# Side-chain requirements of a nanobody directed at ribonuclease VapC

The site considered here on ribonuclease VapC mixes acidic and basic side chains across helices and loops, with little exposed nonpolar surface. A binder must compensate for the water it displaces from these groups while accommodating charges of both signs.

Target sequence: MKYLVDTNVWLELLLDRERAESVRAFLDHHAGHDLALTEFSLYPIGLILTRLDKGVLFAEFIHDVFLNAGVRRLVLDAEHLSRIPAVMSQFHLDFDDAYQYVAAEAHDLVLVSFDADFDRTERGRSTPEQVVKRPSEEA

Starting nanobody (VHH) sequence: QLQLVESGGGLVQAGGSLRLSCTASGSYNVIGWFRQGPGKEREFVAVINVDEGPIQYVDSVKGRFTISRDNAKNTLYLQMNSLKSEDTAVYYCAAGDPSWNGSPAYWGKGTRVTVSS

In silico complex, binder last:
């Protein structure tokens, strides 16, 4: 696992928004086992898609991401959950963002997100476009 | 690889002003200021993303602190006005890795600001 893909990145693709092609390029560039998604992200994705009468798309998403691609599903344990209030205060994040930050910290993952609020954090974030364009580290 | 050097800290009376500087040795995509007060965790103060979005400040410094850049000198500034005792901290410059290899952000050594009543 290398990348935690934030909720807004998945939704950009699933709802075919302006940056959907950059998200698709990022996902195609990486092996599924290098990608992670928190259980916490599934709830808003499922809620939004079913409210839009896109339940079939949600089922296809679950199948493609977990069964076909092998994307890792993350759940925070009680110890990590208890860090969320401190992270919220330290970086002025809401609960949802702090959950994702703690998940990235706990697994030493790079947070892939369109949310500029993560620029306030010590770990930061990268956009899907930034990750795709990144040259090799080896000199 | 990227080196950040802060300066401009010191002792100042409440209500006074200071300007902090941070000179960067190379490129970055995100740069900003954090601070650590006595017995506290390091907290966000202000950040610039060079590619997108407005400059961000923690609420407690809005209207009093201004972050800015001089690109010719590759230098970040924090203008701190109307200083309060709760602004006493070590102030750190931090920048995101422009090559994006999953490494932590680069940090300066910090500059101490003490606000006396």
């Amino acid at each position: 696992m290398k990348y935690l893909v934030d909720t807004n990145v998945w939704l950009e693709l699933l709802l075919d928004r302006e940056r959907a092609e950059s998200v698709r390029a990022f996902l195609d560039h990486h092996a599924g086992h290098d990608l992670a998604l928190t259980e916490f992200s599934l709830y808003p994705i499922g809620l939004i898609l079913t409210r839009l009468d896109k339940g079939v798309l949600f089922a296809e998403f679950i199948h493609d991401v977990f069964l076909n691609a092998g994307v890792r599903r993350l759940v925070l344990d009680a110890e990590h959950l208890s860090r969320i209030p401190a992270v919220m205060s330290q970086f002025h994040l809401d609960f949802d963002d702090a959950y994702q930050y703690v998940a990235a910290e706990a697994h030493d993952l790079v947070l892939v997100s369109f949310d500029a609020d993560f620029d306030r954090t010590e770990r930061g974030r990268s956009t899907p476009e930034q990750v795709v364009k990144r040259p090799s580290e080896e000199a | 690889q990227l080196q950040l050097v802060e300066s401009g800290g010191g002792l100042v009376q409440a209500g006074g002003s200071l300007r902090l500087s941070c000179t960067a040795s190379g490129s970055y995509n995100v740069i900003g200021w954090f601070r650590q007060g006595p017995g506290k965790e390091r907290e966000f103060v202000a950040v610039i993303n060079v590619d997108e979005g407005p400059i961000q400040y923690v609420d407690s410094v809005k209207g009093r602190f201004t972050i800015s850049r001089d690109n010719a000198k590759n230098t970040l500034y924090l203008q701190m006005n109307s200083l309060k005792s709760e602004d006493t901290a070590v102030y750190y410059c931090a920048a995101g890795d422009p090559s994006w290899n999953g490494s932590p952000a680069y940090w300066g050594k910090g500059t101490r600001v003490t606000v006396s009543s």

All structures are computed, so every effect on binding is a prediction rather than a measurement. Residues are numbered sequentially along each chain, not by an antibody scheme. Each trial makes one substitution in the parent sequence, meaning the best design up to that point.

## 1. N49D

Binder N49, in the second complementarity-determining region (CDR2), hydrogen-bonds to target D119 and rests against it. In the N49D variant, predicted recognition of the target is poorer than in the parent sequence. No reliable pose emerges, but repulsion between the new carboxylate and D119 is a plausible cause.

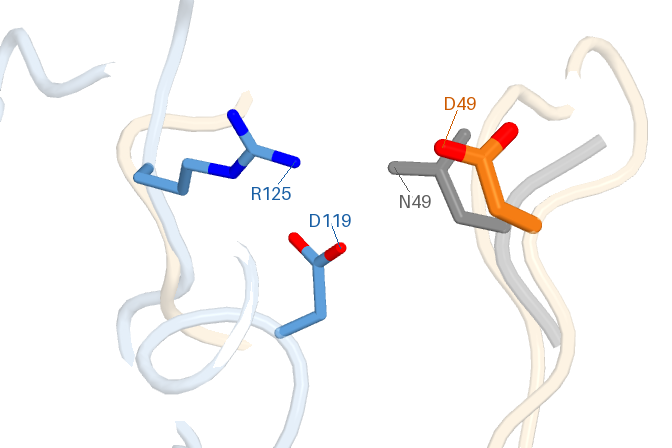
N49D overlaid on the parent's pose near target D119 and R125, with the old side chain gray, the new one orange and target residues blue. In every panel, a dashed line is a polar contact in that particular model; only those that persist from model to model count as bonds in the text.

## 2. G102I

G102I adds a branched side chain in the binder's CDR3, where glycine only grazes target V110 and R134. Judged against the parent sequence, the variant's modelled hold on the target is looser. Its placement is uncertain, so crowding or lost backbone flexibility can only be conjectured.

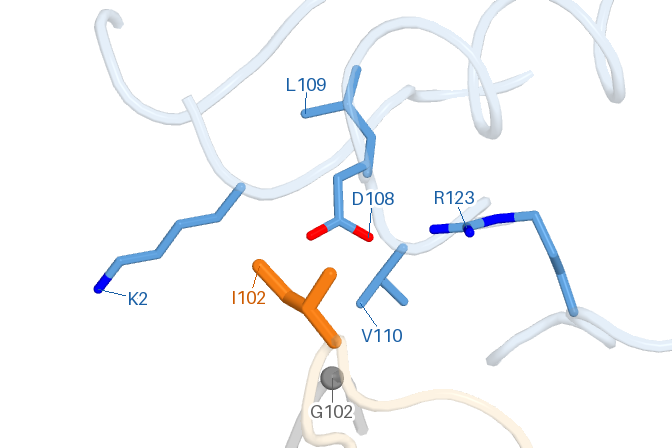
G102I with target K2, D108, L109, V110 and R123.

## 3. W100E

W100E replaces a CDR3 tryptophan that lies against target Y3, V131 and R134 and hydrogen-bonds through its backbone to R134. Of the two, parent and variant, the better predicted binder is by far the variant, which becomes the parent sequence.

E100 only brushes R134, while the backbone of binder P98 gains a hydrogen bond to target S126. Removing the indole may let the loop settle differently, and an acid may suit the nearby arginine, although these contacts hardly explain so large an effect.

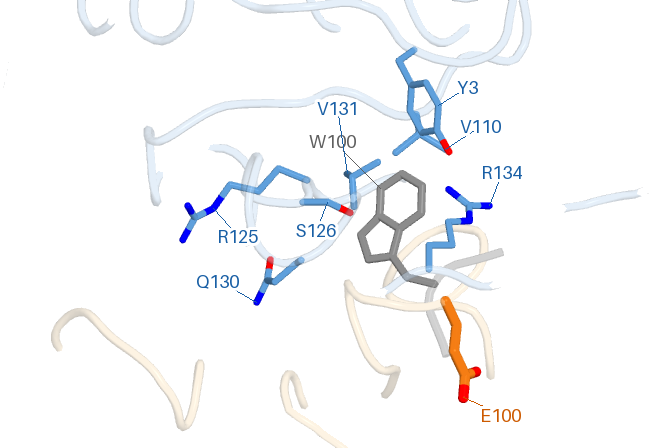
W100E among target residues including Y3, S126, V131 and R134.

## 4. P54I

Binder P54, at the end of CDR2, has no persistent contact with the target. Relative to the parent sequence, P54I is predicted to strengthen the association, and it is carried forward.

I54 makes glancing contact with target A116. Meanwhile, binder N49 loses its packing against target D119, and binder E52 approaches that like charge. The gain may come from a small nonpolar contact or release of proline's backbone constraint, but the contacts leave this unresolved.

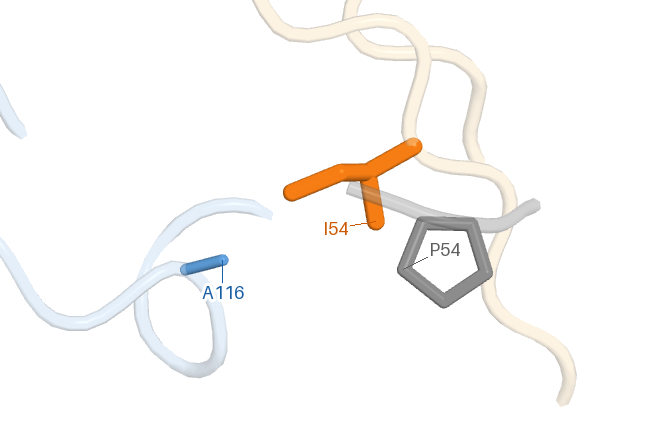
P54I beside target A116.

## 5. P104M

Binder P104, in CDR3, sits against the target loop residue E122. With P104M, computed binding improves, and the substitution joins W100E and P54I in the parent sequence.

M104 keeps the packing and adds a hydrogen bond between its backbone and that of E122. Proline lacks an amide hydrogen, so the benefit may owe more to the backbone than to methionine's side chain. Binder N101 also gains a backbone hydrogen bond to target S126, and N49 again packs against D119, although binder F34 and P98 lose packing with target T121 and Q130, respectively.

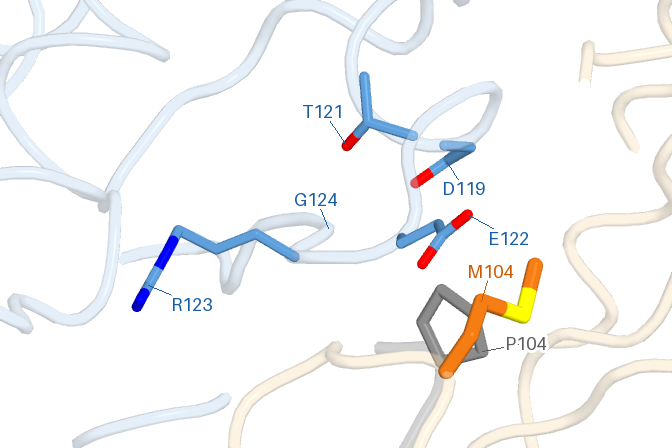
P104M with target D119 and T121 through G124.

## 6. I54L

I54L moves the branch point of a binder side chain that now rests against target A116. Predicted recognition of the target equals that of the parent sequence, which is retained. Leucine touches A116 more lightly, and binder E43 gains contact with target Q90. The exact aliphatic shape at position 54 appears to matter little.

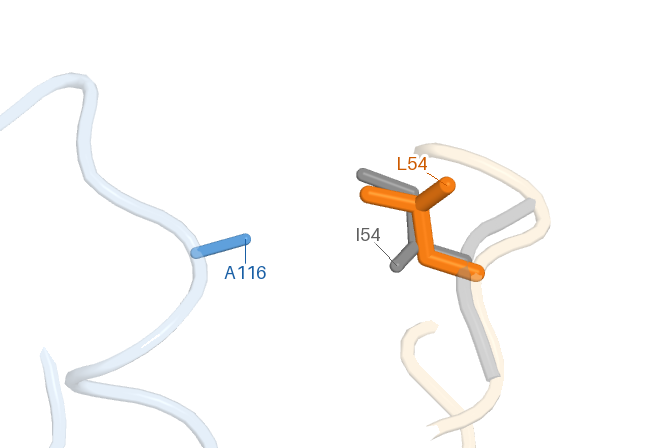
I54L next to target A116.

## 7. N101D

Binder N101 contacts target V110 and hydrogen-bonds to R134 and, through its own backbone, to S126. Judged against the parent sequence, the N101D variant's expected hold is neither firmer nor looser, so asparagine stays.

Aspartate preserves the V110 and S126 interactions. Its bond to R134 is missing, but the backbone of binder E100 forms one instead, which may compensate.

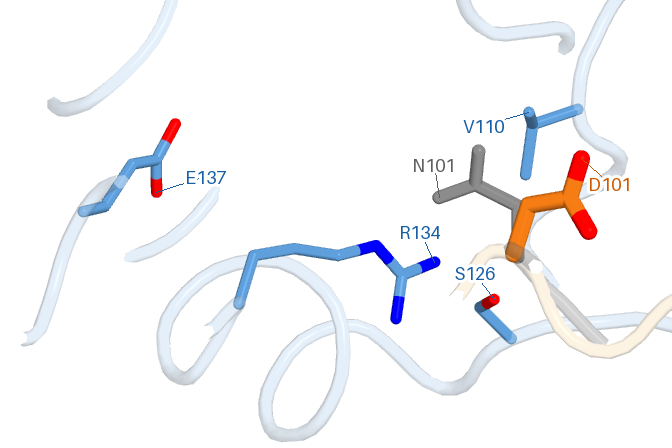
N101D with target V110, S126, R134 and E137.

## 8. G102T

G102T alters a binder glycine that now skims the target loop from R123 to S126. Neither parent nor variant is the better predicted binder, and glycine is kept.

T102 packs against target D119 and hydrogen-bonds to it and to the backbone of R125. However, binder V47 and N101 lose packing with target D119 and V110, respectively, and binder D51 loses its hydrogen bond to target Q130. The gains and losses seem to cancel.

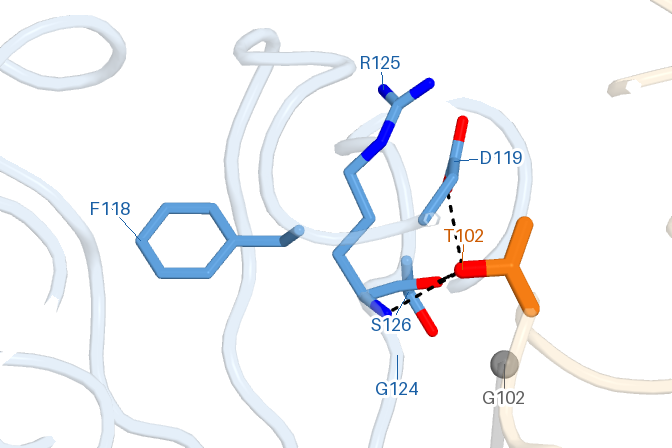
G102T with target F118, D119 and G124 through S126.

## 9. V47L

Binder V47, in the strand leading into CDR2, lies against target D119. Relative to the parent sequence, V47L greatly weakens the modelled association and is not adopted.

Leucine reaches both D119 and R120, but binder N49 no longer packs against D119, nor binder F34 against target E122. The longer side chain probably disturbs its neighbours' fit, at a cost that a new hydrogen bond from binder E43 to target H92 does not repay.

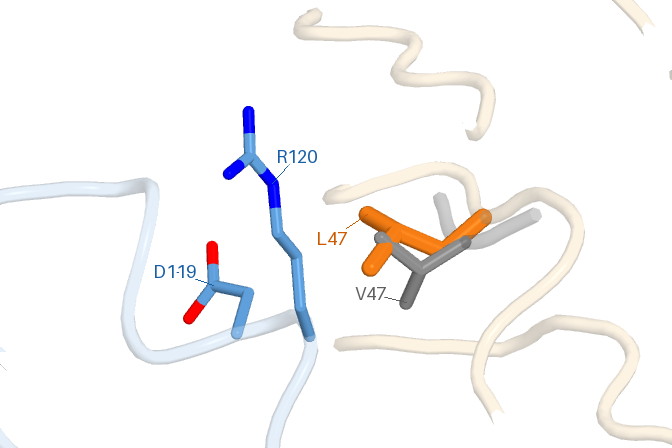
V47L beside target D119 and R120.

## 10. Q56Y

Binder Q56, just beyond CDR2, hydrogen-bonds to target R120 and the backbone of A116. With Q56Y, predicted binding becomes much worse, and the parent sequence stands. The variant has no dependable pose to inspect, but a rigid aromatic ring may fit poorly at this polar contact.

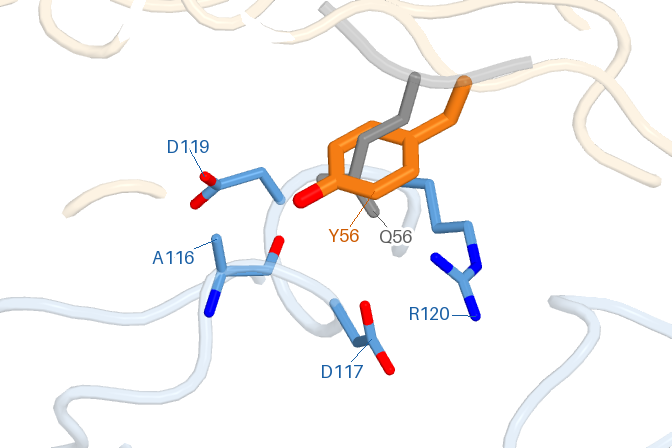
Q56Y with target A116, D117, D119 and R120.

## 11. N101R

N101R puts a long, cationic side chain where the binder's asparagine engages target V110, S126 and R134. In this variant, computed recognition is far poorer than in the parent sequence, which is unchanged.

Arginine still contacts V110 but forms neither the S126 nor the R134 hydrogen bond. Its bulk, perhaps together with repulsion from R134, may pull the binder backbone away from S126.

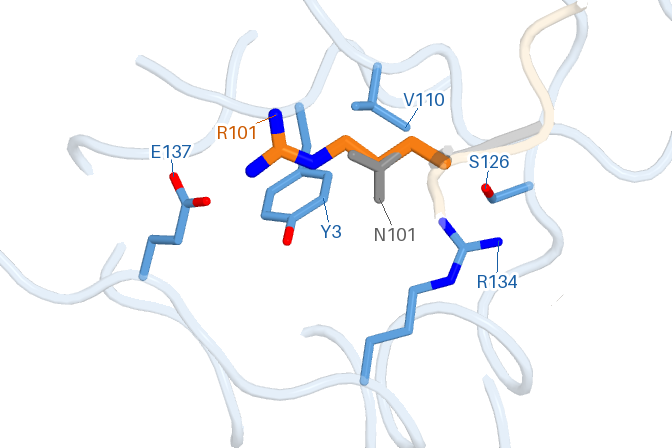
N101R with target Y3, V110, S126, R134 and E137.

## 12. G102E

G102E introduces an acid where the binder's glycine lightly touches target R123 through S126. Against the parent sequence, the variant's predicted hold is looser, and it is set aside.

Glutamate forms no salt bridge with the nearby R123 or R125. Binder N101 exchanges its backbone hydrogen bond to S126 for a side-chain one, and the bond from binder D51 to target Q130 disappears. Alongside the isoleucine and threonine results, this suggests that a side chain here carries a cost unless it contributes hydrogen bonds of its own.

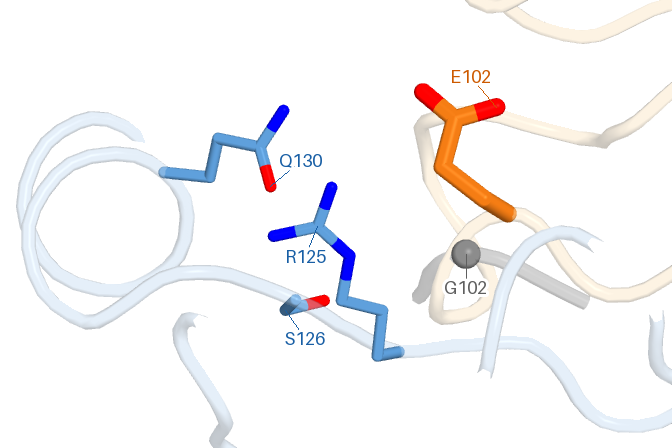
G102E near target R125, S126 and Q130.

## 13. N101I

N101I places a nonpolar residue at the binder position that touches target V110 and hydrogen-bonds to S126 and R134. Of the two designs, the parent sequence is predicted to bind much better, and it remains in place.

Isoleucine lies against S126 and R134 without hydrogen-bonding to either. Aspartate keeps the backbone bond to S126, whereas arginine and isoleucine lose it, so that bond may be what a small polar residue secures here.

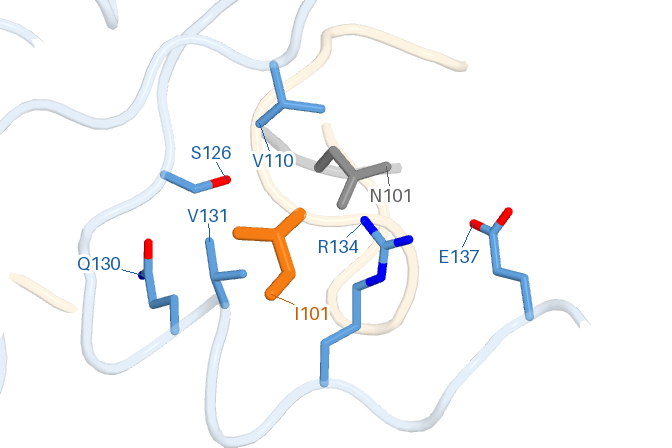
N101I among target residues including V110, S126 and R134.

## 14. N49H

N49H substitutes an imidazole for the binder amide that contacts and hydrogen-bonds to target D119. Relative to the parent sequence, it sharply weakens the predicted association and is not kept.

Histidine still touches D119 but loses the hydrogen bond, and binder D51 loses its bond to target Q130. Together with N49D, this suggests that D119 is best met by a compact, well-placed donor.

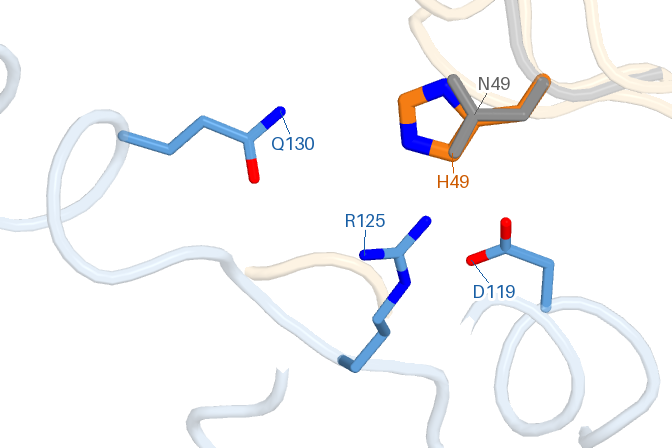
N49H with target D119, R125 and Q130.

## 15. Q56D

Q56D shortens and charges the binder side chain that hydrogen-bonds to target R120 and the A116 backbone. Computed binding stays where it was, as does the parent sequence.

Aspartate forms a salt bridge with R120 but gives up the A116 bond and sits near the like charge of target D117. These effects plausibly balance.

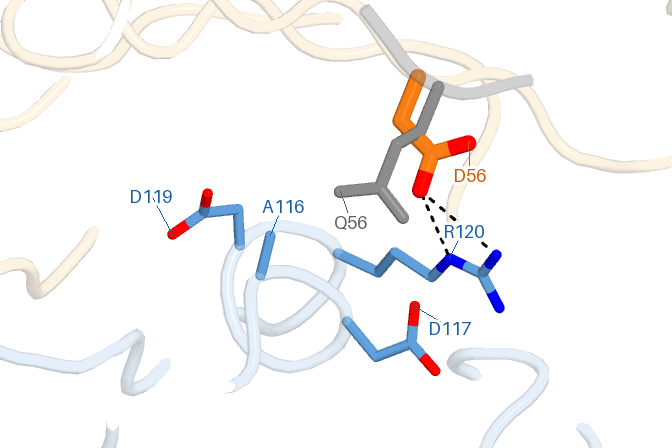
Q56D with target A116, D117, D119 and R120.

## The preferred design and the demands of the site

The best design combines W100E, P54I and P104M. It is predicted to bind far better than the starting nanobody, and its interface is modelled with confidence.

Final sequence: QLQLVESGGGLVQAGGSLRLSCTASGSYNVIGWFRQGPGKEREFVAVINVDEGIIQYVDSVKGRFTISRDNAKNTLYLQMNSLKSEDTAVYYCAAGDPSENGSMAYWGKGTRVTVSS

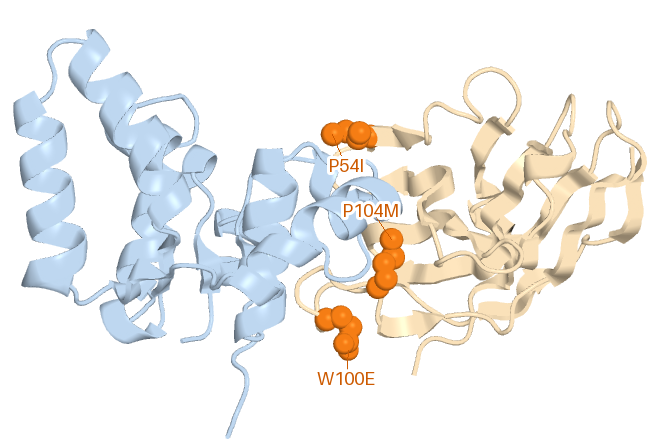
The final complex, with the target pale blue, the binder pale orange and side chains that differ from the start shown as orange spheres.

The modelled interface centres on target A116 through S126. Binder F34, F44 and W107 supply aromatic packing across target F91, R120 and E122, while binder R42 and E52 form salt bridges with target E122 and R125, respectively. None of these binder positions is tested by substitution.

Among the binder positions that are varied, the predictions favor compact residues facing target D119: valine at 47 and a hydrogen-bonding asparagine at 49. They favor glutamine or aspartate at 56 to engage target R120, and isoleucine or leucine at 54 beside target A116. In CDR3, they prefer glutamate to tryptophan at 100, asparagine or aspartate at 101, glycine or threonine at 102, and methionine to proline at 104, where the backbone can then pair with target E122. They disfavor an acid at 49, isoleucine or glutamate at 102, and the bulkier replacements tried at 47, 49, 56 and 101.